Interviewer: How does an antibody grip a largely helical surface that mixes greasy patches with long, positively charged side chains? That is the problem posed by this site on a GIY-YIG domain-containing protein from Clostridiaceae.

The target sequence is: MDKKLSRKEMIAQYKEAKLDMGVYRIKNVKTGKYLLGSTTDIKNIYNKFEFGAQTSTPGVFPRKLAADITEYGFDNFSIEVLELLDVKPEMTKSEIDEELKLLEDIWRDKLGKGNEY

The starting antibody Fv is: VH: EVQLQESGPSLVKPSQTLSLTCSVTGDFMFMVEWSWIRKFPGNKLEYMGYIDDSGSTHYHPSLKSRISITRDTSKNQHYLQLSSVTTEDTATYYCANYLGEYWGEGTLVTVSA VL: DIVLTQSPATLSVTPGDSVSLSCRASQSVDSYLHWYQQKSHESPRLLIKYAKTLASGIPSRFSGSGSGTDFTLSINSVETEDFGMYFCQQSYTDSDTFGGGTKLEIK

Designer: All the structures and outcomes here are computed predictions of the interface, not measurements. Numbering runs sequentially along each chain. At the start, heavy CDR-H1 covers the target's F51 and V60, heavy E33 and light D96 form salt bridges with its R63, and light CDR-L2 rests against its A66, A67 and T70.

Interviewer: Consider F to Q at heavy position 30 with D to E at heavy position 53. Do they raise, lower or preserve binding?

Designer: They raise predicted binding greatly, making this the running best. The pose shifts. Heavy F30 lay against target N47, K48, F51 and V60, whereas Q30 hydrogen-bonds to T39 and N44 and, through its backbone, to K48. In CDR-H2, D53 had no stable contact, but E53 touches target P62 and forms a salt bridge with K64. Its extra methylene plausibly supplies the reach, though the two mutations share the credit.

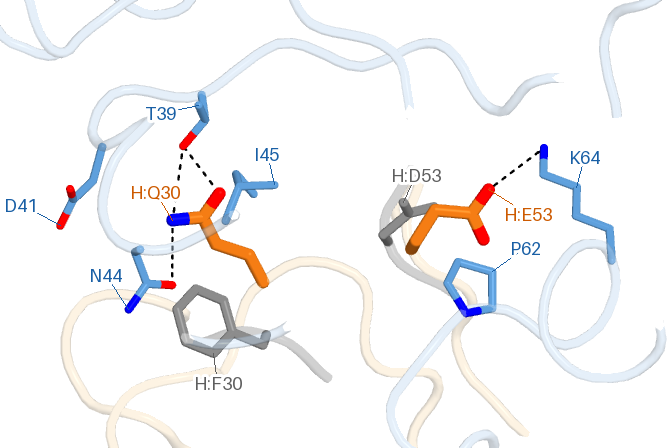
Heavy F to Q at position 30 and D to E at position 53 near target N44, P62 and K64, with the old binder laid onto the new pose, old side chains gray, new ones orange and target residues blue. Dashes in these pictures mark polar contacts in a single prediction; only those that persist from model to model count as bonds in the text.

Interviewer: Does Y to N at heavy position 98 undermine what the running best does well?

Designer: Yes, predicted binding is weaker. This CDR-H3 tyrosine lies against target R63 and A66. Asparagine offers a hydrogen bond to R63, which apparently cannot replace the broad surface of a ring.

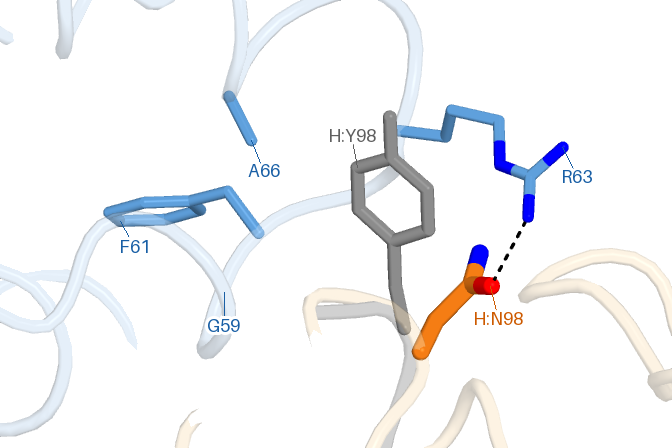
Heavy Y to N at position 98, beside target R63 and A66.

Interviewer: Do F to W at heavy position 28 and Y to I at heavy position 102 strengthen or weaken the complex?

Designer: They weaken the modelled complex. In CDR-H1, W28 keeps the contacts with target K48 and F51 and adds V60, but loses the backbone hydrogen bond to K48. In CDR-H3, Y102 spans target F51, T57 and V60, while the smaller I102 reaches only F51. Either mutation could be responsible.

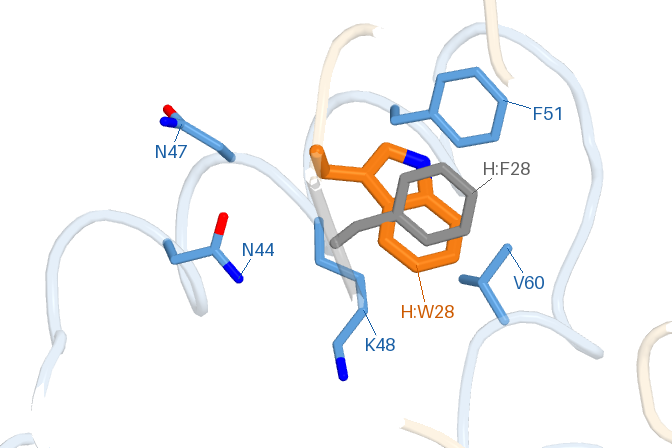
Heavy F to W at position 28, near target K48, F51 and V60.

Interviewer: Does E to Y at heavy position 33 cost us anything?

Designer: Yes, a great deal of predicted binding. E33, in CDR-H1, pairs with the charge of target R63 and hydrogen-bonds to its backbone. Tyrosine settles against F61 and P62 instead. Losing that charge partner is the likely cost, along with loosened contacts elsewhere in the loop.

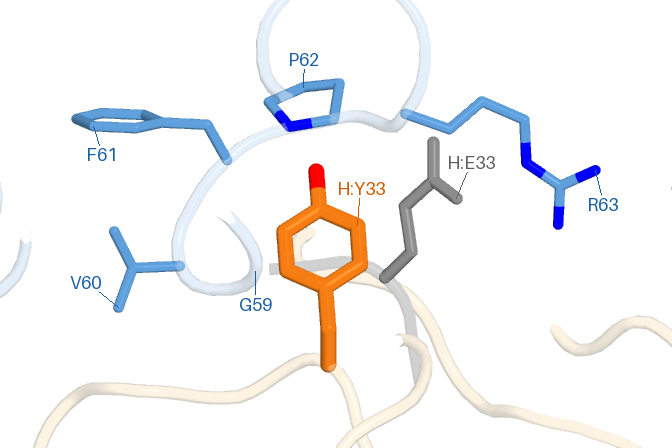
Heavy E to Y at position 33, near target F61, P62 and R63.

Interviewer: So if I introduce N to R at heavy position 97 and Y to I at heavy position 102, does binding go down?

Designer: Yes, it is predicted to drop sharply. N97, in CDR-H3, hydrogen-bonds to the backbone of target G59. The pose shifts, R97 only grazes T57, and I102 holds no lasting contact. A long cation may suit this positive site poorly, but its effect is not isolated.

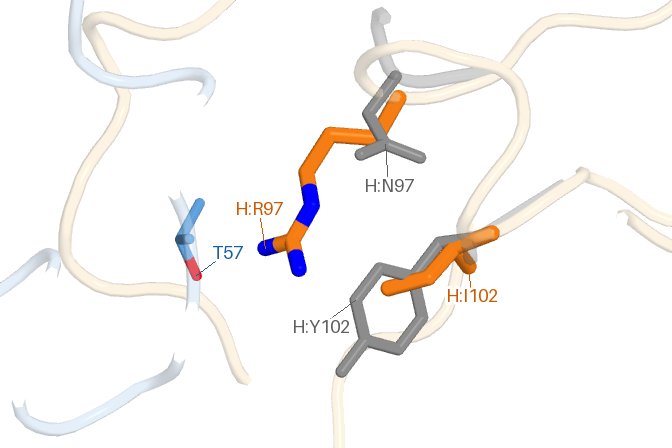
Heavy N to R at position 97 and Y to I at position 102 near target T57, with the old binder laid onto the new pose.

Interviewer: What happens to affinity with N to L at heavy position 97 and Y to N at heavy position 102?

Designer: Predicted affinity holds about steady, and the running best stays. Both positions let go of the target, but in a shifted pose heavy Y98 reaches target F51, and heavy M29 and M31 engage K48. These contacts may compensate, so neither the G59 hydrogen bond nor the ring at heavy 102 looks indispensable.

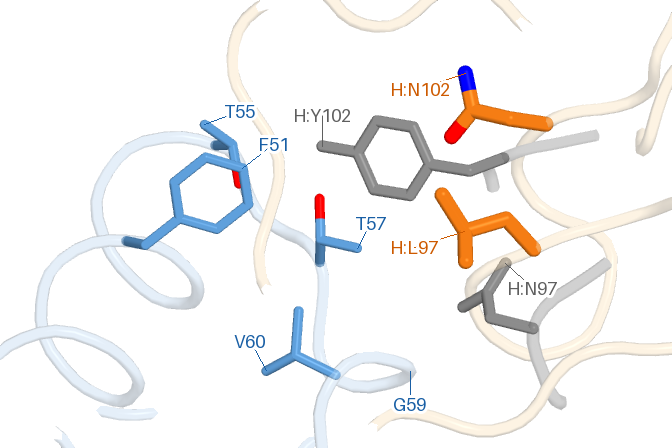
Heavy N to L at position 97 and Y to N at position 102, near target F51, T57 and G59.

Interviewer: Consider F to S at heavy position 28 with Q to F at heavy position 30. Where does that leave binding?

Designer: About where it was in the prediction, so neither is kept. S28 gives up the contacts with target K48 and F51, while F30 trades glutamine's hydrogen bonds for packing against N47, K48 and F51. One ring seems to stand in for the other.

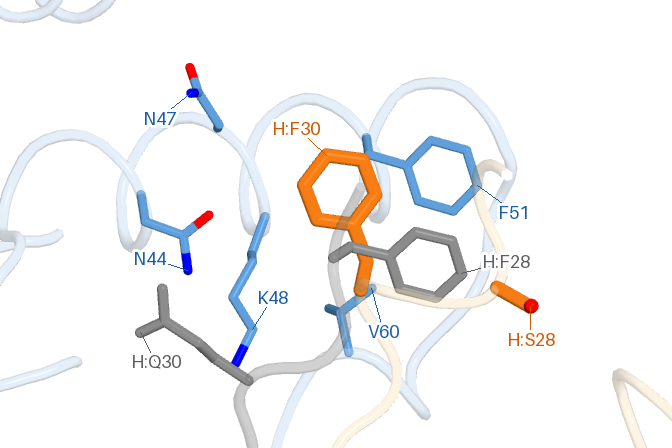
Heavy F to S at position 28 and Q to F at position 30 near target N47, K48 and F51, with the old binder laid onto the new pose.

Interviewer: Do Q to A at heavy position 30 and S to P at light position 91 undermine the running best?

Designer: Yes, severely, by the prediction. Alanine loses the hydrogen bonds to target T39, N44 and K48. In CDR-L3, S91 only brushes target R63. P91 gains a backbone hydrogen bond to it, but heavy E33 loses some of its hold there. The trial cannot separate the shortened side chain from the stiffened loop.

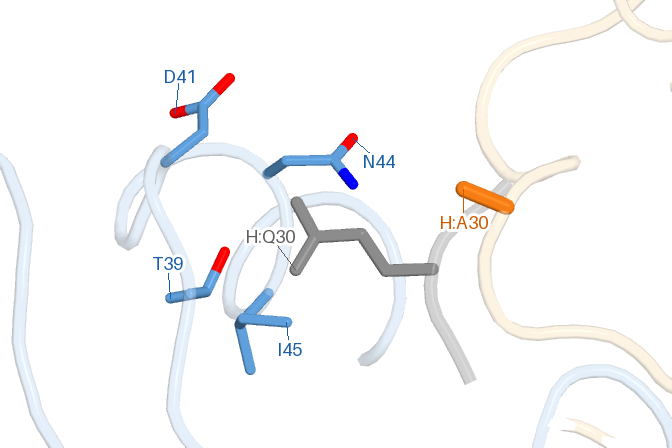
Heavy Q to A at position 30, near target T39 and N44.

Interviewer: Does N to D at heavy position 97 strengthen or weaken the complex?

Designer: It greatly weakens the predicted complex, and no reliable pose emerges. Aspartate cannot donate a side-chain hydrogen bond to target G59 as asparagine can. Yet leucine was tolerated in a paired trial, so the charge is the likelier problem.

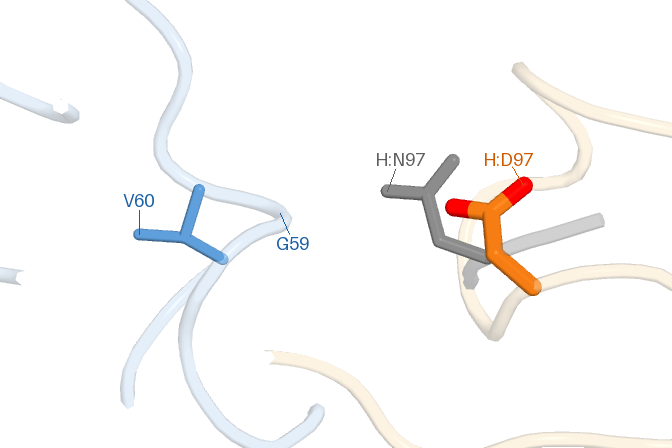
Heavy N to D at position 97, near target G59 and V60.

Interviewer: Does M to N at heavy position 31 cost us anything?

Designer: No, it gains predicted binding and becomes the running best. Methionine in this CDR-H1 position rests against target K48, F61 and P62, while asparagine only skims K48 and V60. Neighbouring contacts are lost too, so the contacts do not explain the gain.

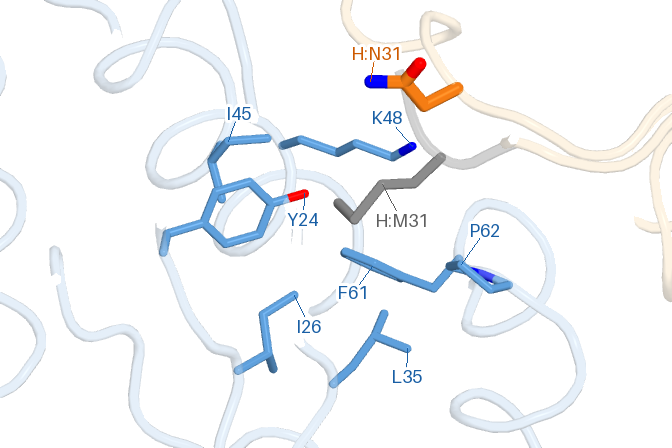
Heavy M to N at position 31, near target K48, F61 and P62.

Interviewer: So if I introduce S to R at light position 91, does binding go down?

Designer: Yes, predicted binding falls steeply, with no dependable pose. Serine sits at the edge of target R63, so an arginine there probably brings both crowding and charge repulsion.

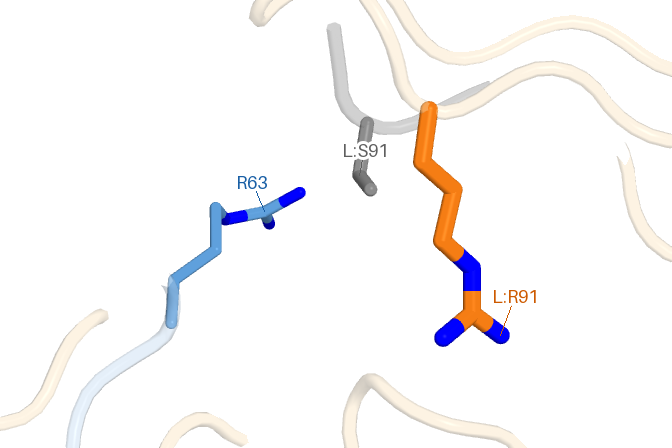
Light S to R at position 91, beside target R63.

Interviewer: What happens to affinity with Q to F at heavy position 30 and D to Y at light position 96?

Designer: Predicted affinity rises, and both join the running best. Heavy Q30 had retained only its backbone hydrogen bond to target K48, whereas F30 covers N47, K48 and F51, this time with heavy F28 still present. In CDR-L3, Y96 replaces a salt bridge to target R63 with packing against it. Rings suit arginine's flat end, though either mutation may drive the gain.

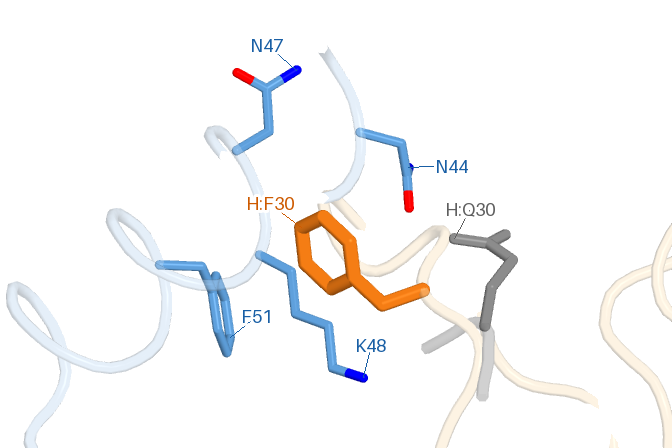
Heavy Q to F at position 30, near target N47, K48 and F51.

Interviewer: Consider D to I at heavy position 27. Does it raise, lower or preserve binding?

Designer: It lowers predicted binding substantially. D27 hardly meets target F51, and I27 makes no consistent contact. However, heavy F28 loses target V60 and heavy F30 loses N47, so the aspartate may help shape CDR-H1.

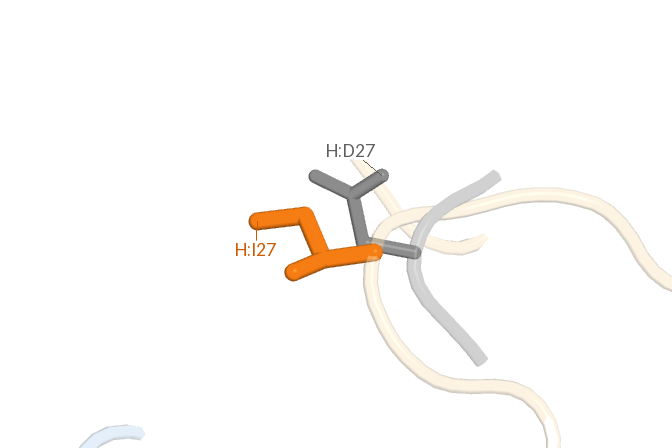
Heavy D to I at position 27, with no target residue close enough to be drawn.

Interviewer: Do F to H at heavy position 30 and N to Y at heavy position 31 undermine the running best?

Designer: Yes, the predicted loss is large, and the pose becomes uncertain. Histidine puts a more polar ring where F30 covers target N47, K48 and F51. Tyrosine adds bulk where N31 makes a backbone hydrogen bond to K48. Either could unsettle the loop.

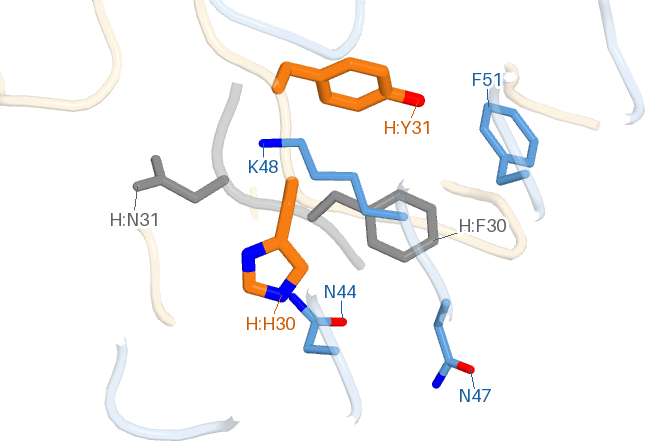
Heavy F to H at position 30 and N to Y at position 31, near target N47, K48 and F51.

Interviewer: Do Y to R at light position 32 and Y to I at light position 92 strengthen or weaken the complex?

Designer: They weaken it greatly in the model. Y32, in CDR-L1, lies against target R63, K64 and A67, and Y92, in CDR-L3, bonds to R63 through its backbone. The antibody takes a different pose, with R32 pairing with target D109 and I92 disengaged. Repulsion from the original positive patch may contribute.

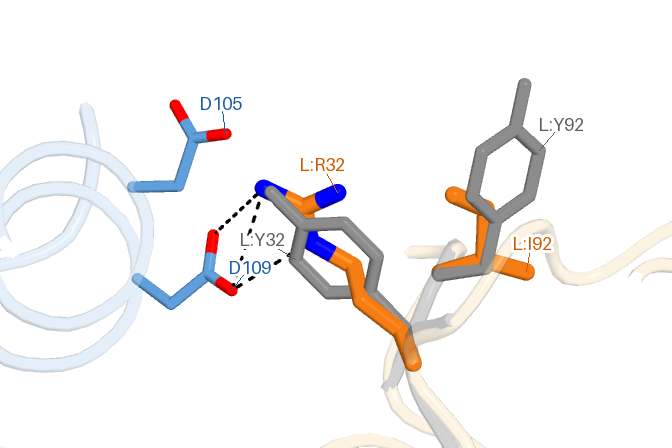
Light Y to R at position 32 and Y to I at position 92 near target D105 and D109, with the old binder laid onto the new pose.

Interviewer: Which design comes out best overall?

Designer: The one with M to N at heavy position 31, D to E at heavy position 53 and D to Y at light position 96, with heavy position 30 back at phenylalanine. Its modelled interface is confident, and it is predicted to bind far better than the start.

Its sequence is: VH: EVQLQESGPSLVKPSQTLSLTCSVTGDFMFNVEWSWIRKFPGNKLEYMGYIDESGSTHYHPSLKSRISITRDTSKNQHYLQLSSVTTEDTATYYCANYLGEYWGEGTLVTVSA VL: DIVLTQSPATLSVTPGDSVSLSCRASQSVDSYLHWYQQKSHESPRLLIKYAKTLASGIPSRFSGSGSGTDFTLSINSVETEDFGMYFCQQSYTDSYTFGGGTKLEIK

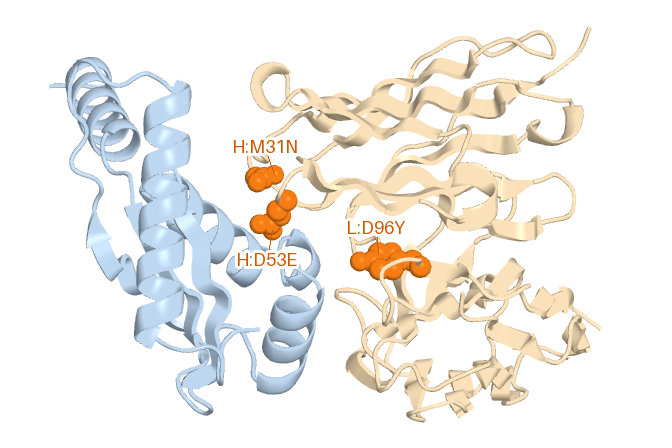
The whole final complex, with the target pale blue, the binder pale orange and side chains that differ from the start as orange spheres.

Interviewer: So what does this target want from a binder?

Designer: The predictions favor surrounding target R63 with tyrosines, at heavy 98 and light 32 and 96, and with an acidic partner, finally light D94. They favor phenylalanines at heavy 28 and 30 over target F51, and a glutamate at heavy 53 that reaches a lysine, finally target K48. Light Y50 covers the target's A66, A67 and T70.

They also favor keeping heavy D27, N31 and E33, although their side chains make little direct contact in the final model. They disfavor arginine at light 91, aspartate at heavy 97 and, on evidence from paired mutations only, arginine at heavy 97 or light 32. Acidic groups seem to help where they can meet a positive side chain, and rings where they have a surface to lie against.